# Editing a minibinder against a pentapeptide repeat protein

The surface covered by the binder is made mostly of loops, where exposed hydrophobic and aromatic side chains lie among asparagines and acidic residues. It belongs to a pentapeptide repeat-containing protein from Bacteroidota, possibly a single domain of it. The 63-residue minibinder meets this surface with a strand and three helices. All structures here are modelled, so every effect on binding is a prediction rather than a measurement.

Target sequence: MSEVYISEQNYSNSNFAESPLQTGEYENCTFKNCNFEYADFSGFKFNDCEFTDCNLSMANLNSTAFRDVIFKDSKMLGLAFDSCNDFGLSFKFENCLLSNSIFYKLSLRKTVFKDCVLHETDFSEADLRNAAFLNCDLSGATFDRTNLEQTDFRTAFNFAFNPDNNKMKGAKFSPSNLSGLLLHHKIIIDKNA

Starting design: MKPVGYQRGPYILLLDENGELKIYNEDALKDEEFRKIFREYSKQAVKEGKIKEIVRLAREVLK

## Arg8Tyr

With Arg8Tyr, in the binder's first strand, the modelled interaction gets stronger. Arginine forms a salt bridge with target Asp82 and rests against Ser83. Tyrosine instead hydrogen-bonds to Asp82 and packs against it and Ala80, while binder Glu26 loses its hydrogen bond to target Asn60. A ring that covers surface while keeping a polar link to the acid may explain the gain. This becomes the best design so far.

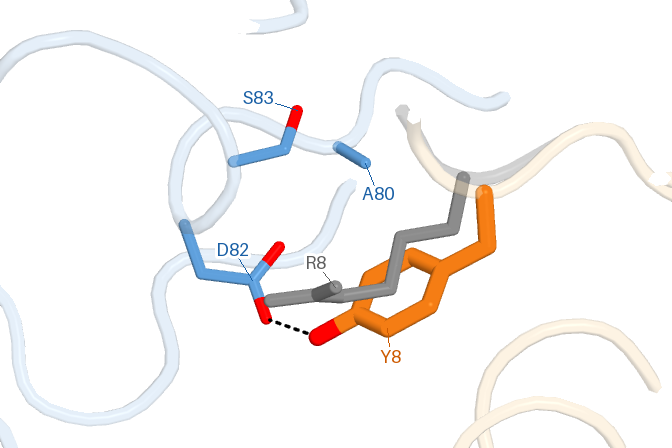
Arg8Tyr beside target Ala80, Asp82 and Ser83, with the old side chain in gray, the new one in orange and target residues in blue. Here and below, any dashes link polar atoms that lie close in one sampled model; the description keeps to bonds found in a majority of the models.

## Tyr8Ala and Lys52His

Together, Tyr8Ala and Lys52His are predicted to be severely damaging. Alanine removes the ring and hydroxyl just introduced. In the third helix, histidine replaces a lysine that pairs with target Glu120 and hydrogen-bonds to Thr142 and the Gly140 backbone. Shorter and mostly neutral, histidine is unlikely to do the same, but the variant has no reliable modelled placement, and either edit could be responsible.

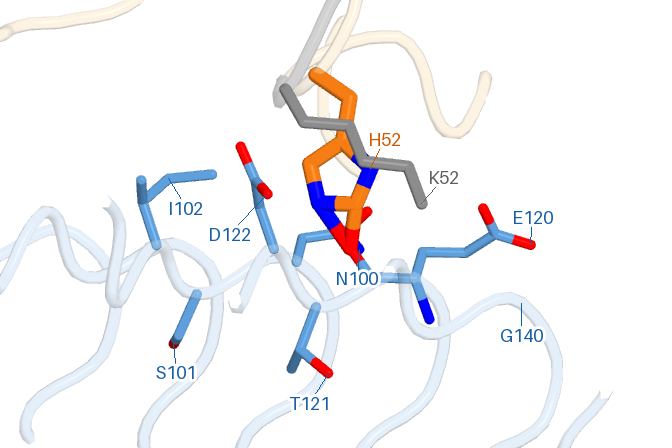
Lys52His near target Glu120, Thr121, Asp122 and Gly140.

## Tyr8Phe, Arg39Tyr and Arg59Phe

The variant carrying Tyr8Phe, Arg39Tyr and Arg59Phe is expected to be a much weaker binder. Its position on the target is uncertain, so only the old contacts offer clues. The phenylalanines can supply neither Tyr8's hydrogen bond nor Arg59's salt bridge to target Asp82, and the edit in the second helix replaces an arginine lying against target Tyr38. Losing polar partners for Asp82 is one plausible cause.

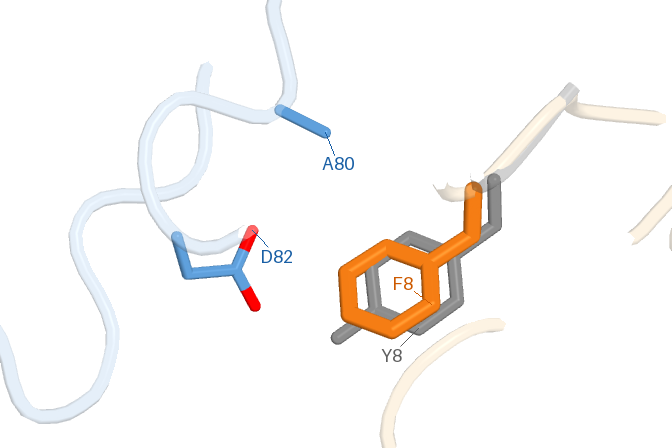
Tyr8Phe next to target Ala80 and Asp82.

## Lys52Arg

Lys52Arg is predicted to destabilize the complex. Arginine retains the lysine's contacts and adds a hydrogen bond to the backbone of target Thr121. Elsewhere, binder Ser42 and Val55 gain packing, while Val46 loses its backbone hydrogen bond to target Asn100. These contacts do not clearly explain the decline, although the broader guanidinium group may fit less comfortably. Lysine stays.

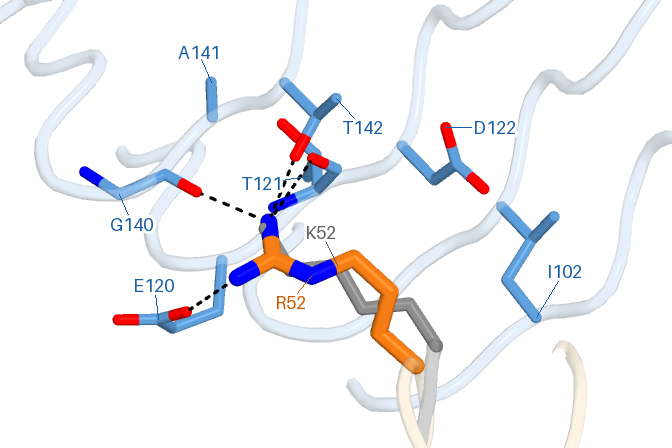
Lys52Arg among target Glu120, Thr121, Asp122, Gly140 and Thr142.

## Glu26Ser, Val46Tyr and Lys50Trp

When Glu26Ser, Val46Tyr and Lys50Trp are combined, the modelled interaction gets far weaker. Serine removes a negative charge near target Asp40, but neither it nor the tryptophan makes a lasting contact. Tyr46, in the second helix, packs against target Leu77 and Asn100, giving up valine's contact with Met58 and its backbone hydrogen bond to Asn100. Binder Ile51 also leaves target Ile102, which binder Tyr6 and Val55 now touch. The large rings may disturb the fit, though no edit is tested separately.

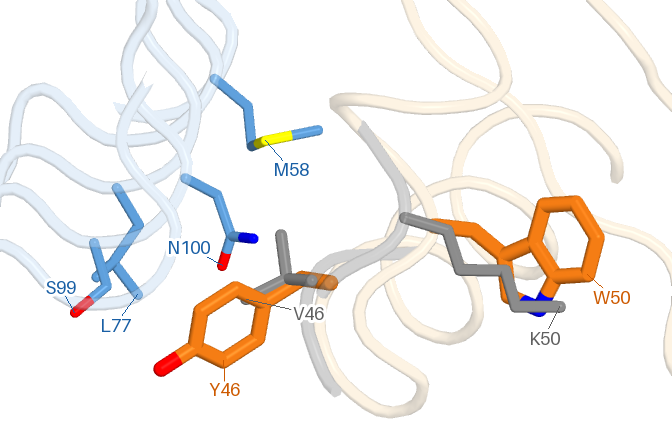
Val46Tyr and Lys50Trp near target Met58, Leu77 and Asn100.

## Tyr6Ile and Gln7Asn

Tyr6Ile with Gln7Asn is predicted to be tolerated, with essentially no change. Isoleucine keeps the strand against target Met58 but loses tyrosine's packing and backbone hydrogen bonds at Gly78 and Ala80. Asn7 still touches target Asn60 and adds a hydrogen bond to the Met58 backbone, and binder Glu26 regains its bond to Asn60. The gains may offset the losses, and the pair is not carried forward.

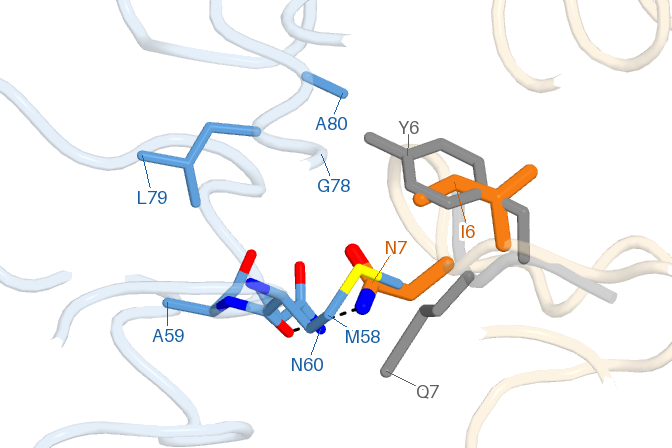
Tyr6Ile and Gln7Asn beside target Met58, Asn60, Gly78 and Ala80.

## Ser42Glu and Arg59Glu

Ser42Glu and Arg59Glu are predicted to destabilize the complex greatly. The first replaces a small hydrogen-bonding partner of target Tyr38, and the second reverses the charge facing target Asp82. Repulsion from this acidic surface is a reasonable inference, but no dependable binding arrangement emerges to show it.

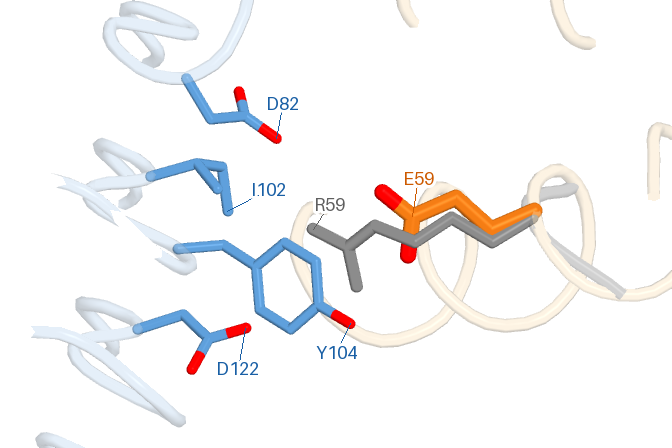
Arg59Glu, with the variant laid onto the earlier design's pose, near target Asp82, Tyr104 and Asp122.

## Gln7Arg and Ile54Leu

With Gln7Arg and Ile54Leu, the modelled interaction is about as strong as before. Arg7 keeps the contact with target Asn60 and adds a salt bridge to Asp40, while binder Arg56 pairs with target Asp122. Position 54 has no persistent target contact with either side chain. Extra salt bridges need not bring a net gain, perhaps because exposed charges are already well hydrated. Neither edit is kept.

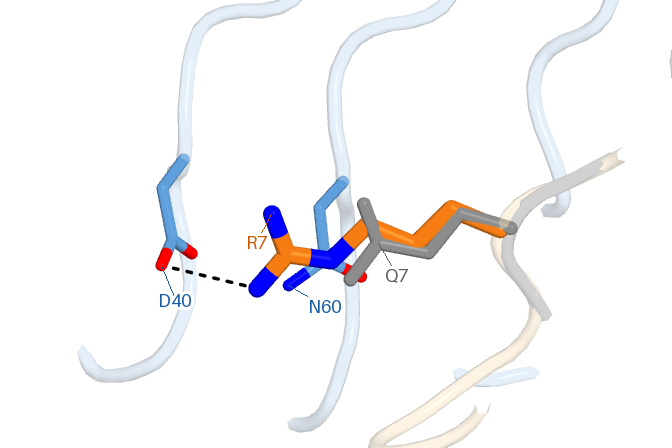
Gln7Arg beside target Asp40 and Asn60.

## Gln7Ile, Tyr8Phe and Arg39Leu

Combining Gln7Ile, Tyr8Phe and Arg39Leu is predicted to be highly damaging, and the binder can no longer be placed with confidence. The edits remove polar groups facing target Asn60, Asp82 and Tyr38, respectively. Both variants containing Phe8 fare badly, which hints that the tyrosine hydroxyl matters, but each carries other edits.

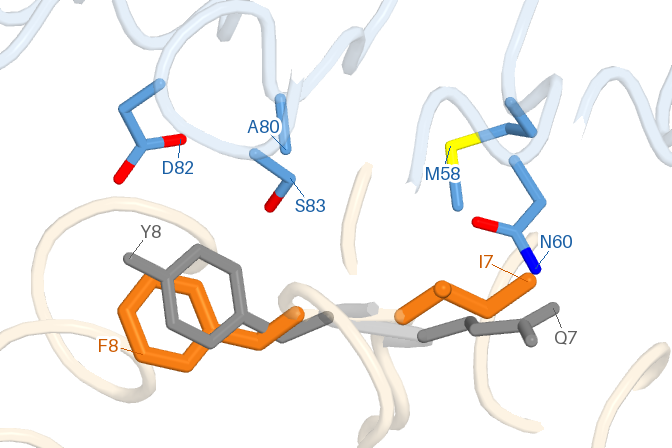
Tyr8Phe and Gln7Ile near target Met58, Asn60, Ala80 and Asp82.

## Arg39Glu

Arg39Glu alone gives what is expected to be a weaker binder. Arginine lies against the ring of target Tyr38, whereas glutamate only grazes it. A long, positively charged side chain probably suits an aromatic face better than a shorter carboxylate does, so Arg39 remains.

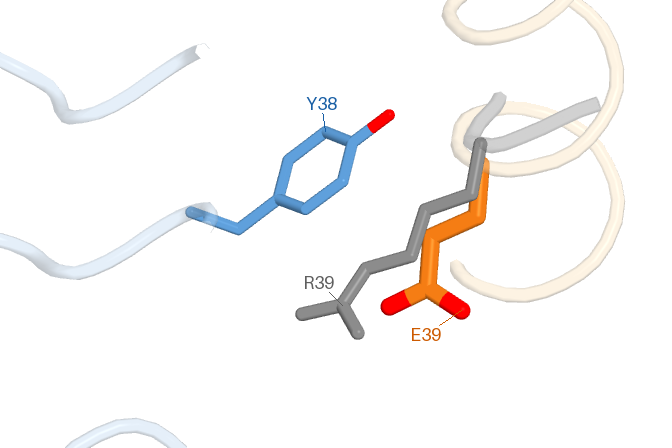
Arg39Glu next to target Tyr38.

## Arg39Leu, Lys52Leu and Arg59Phe

After Arg39Leu, Lys52Leu and Arg59Phe, the modelled interaction gets much weaker. Packing survives at each position: Leu39 on target Tyr38, Leu52 on Glu120 and Asp122, and Phe59 on Tyr104. The salt bridges to Glu120 and Asp82 disappear, however, as do the hydrogen bonds to Gly140 and Thr142. Covering acidic groups without compensating their charge is a likely cost of the combination.

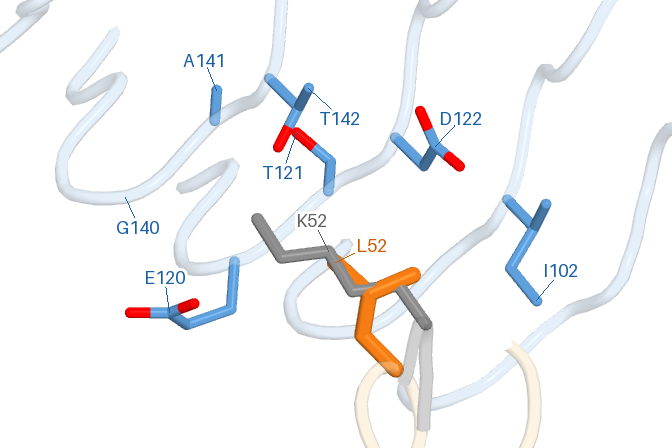
Lys52Leu among target Glu120, Asp122, Gly140 and Thr142.

## Gly9Asn, Lys50Glu and Lys52Asp

Gly9Asn, Lys50Glu and Lys52Asp together are predicted to destabilize the complex severely, leaving its geometry unresolved. Loop residue Gly9 and helical Lys50 only brush the target beforehand, whereas Lys52 is closely engaged. Aspartate there would face target Glu120 and Asp122 with like charge. That is the most evident suspect, though replacing glycine could also strain the loop.

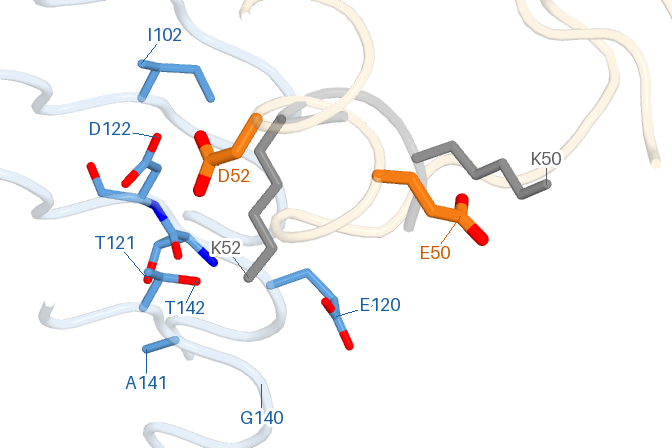
Lys52Asp and Lys50Glu, with the variant laid onto the earlier design's pose, near target Glu120, Asp122 and Thr142.

## Arg59Leu

On its own, Arg59Leu is predicted to be damaging. Leucine still packs against target Tyr104 but cannot form arginine's salt bridge with Asp82. This single edit suggests that the charge contributes something packing cannot replace, consistent with the earlier variants carrying phenylalanine or glutamate here. Arg59 is retained.

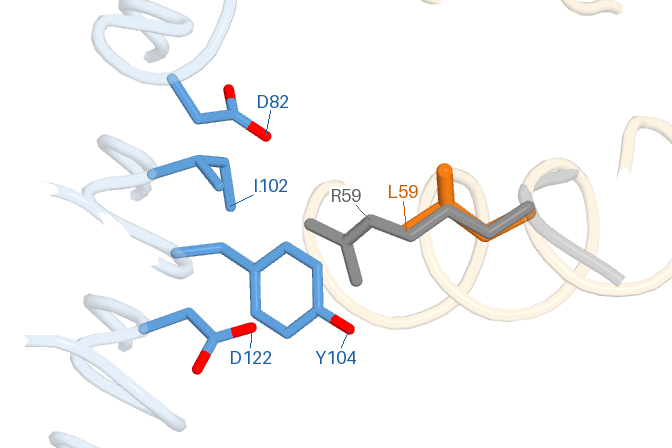
Arg59Leu near target Asp82, Tyr104 and Asp122.

## Val46Leu and Gly49Tyr

Val46Leu with Gly49Tyr is predicted to stabilize the complex. Leucine preserves valine's contact with target Met58 and its backbone hydrogen bond to Asn100, and extends the packing to Leu77 and Asn100. In the following loop, tyrosine lies against target His119 and Glu120, where glycine made little contact. Binder Arg56 also engages target Asp122 and Ser124. Fuller coverage of the surface may explain the gain, and both edits enter the best design so far.

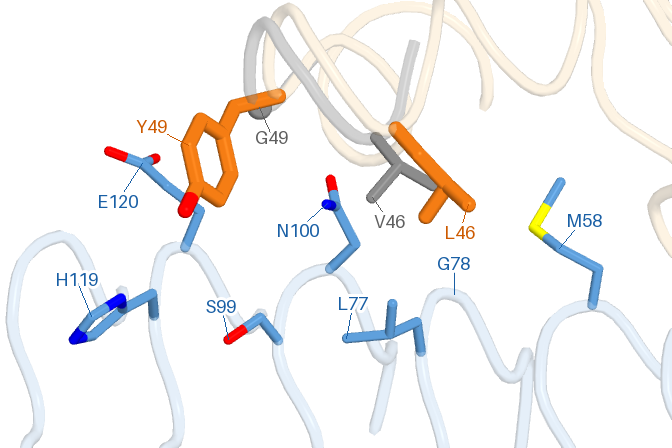
Val46Leu and Gly49Tyr beside target Met58, Leu77, Asn100, His119 and Glu120.

## Tyr6Thr, Gln7Asn and Tyr49Asn

The combination of Tyr6Thr, Gln7Asn and Tyr49Asn is predicted to be advantageous. Threonine gives up tyrosine's hydrogen bonds to the target backbone and scarcely reaches Met58 and Gly78. Asn7 trades packing on target Asn60 for a hydrogen bond to the Met58 backbone. Asn49 leaves His119, stays against Glu120 and hydrogen-bonds to Asn100, as Leu46 loses its own bond to that residue. Binder Gly9 and Glu26 gain hydrogen bonds to target Ser83 and Asn60, respectively. Smaller side chains may let the binder settle more favorably, but no single edit can be credited. All three are kept.

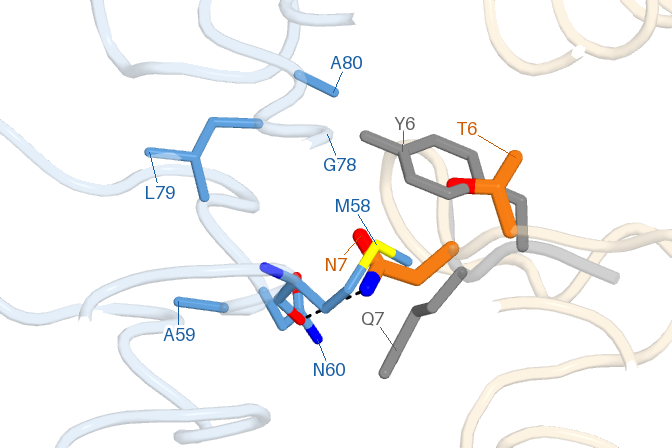
Tyr6Thr and Gln7Asn near target Met58, Asn60, Gly78 and Ala80.

## The final design

This last variant is the best overall, with a confidently modelled interface, and is expected to be a much stronger binder than the starting design. Its net edits are Tyr6Thr, Gln7Asn, Arg8Tyr, Val46Leu and Gly49Asn.

Final design: MKPVGTNYGPYILLLDENGELKIYNEDALKDEEFRKIFREYSKQALKENKIKEIVRLAREVLK

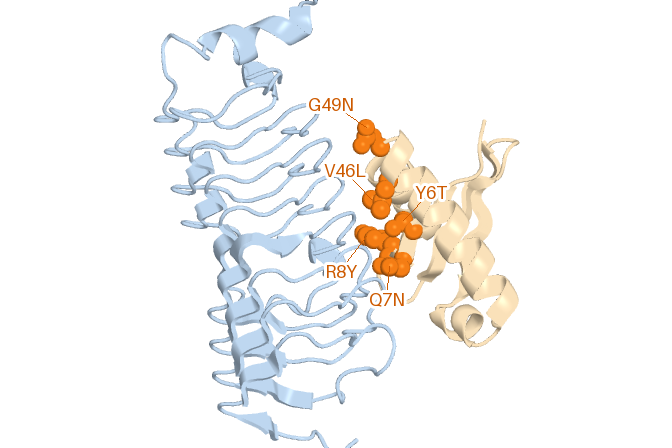
The whole final complex, with the target in pale blue, the binder in pale orange and side chains that differ from the start as orange spheres.

## What the target wants from a binder

The predictions favor positive charge on the third helix, facing the target's acids: lysine at binder position 52 for Glu120 and its neighboring hydrogen-bond acceptors, and arginine at 59 for Asp82 and Asp122. They also favor tyrosine at 8 against target Ala80 and Asp82, and arginine at 39 against target Tyr38, which binder Phe38 and Ser42 also contact.

Between these sites, binder Leu46 and Ile51 supply aliphatic packing over target Met58, Leu77, Asn100 and Ile102. Asparagines at 7 and 49 add hydrogen bonds, and position 6 need not be aromatic, although the support for Leu46 and these smaller residues comes from combined edits.

The predictions disfavor acidic residues at binder positions 39, 52 and 59, hydrophobic replacements for the salt-bridging residues, and even arginine in place of Lys52. More tentatively, they argue against removing the Tyr8 hydroxyl or introducing large rings at 46 and 50 together.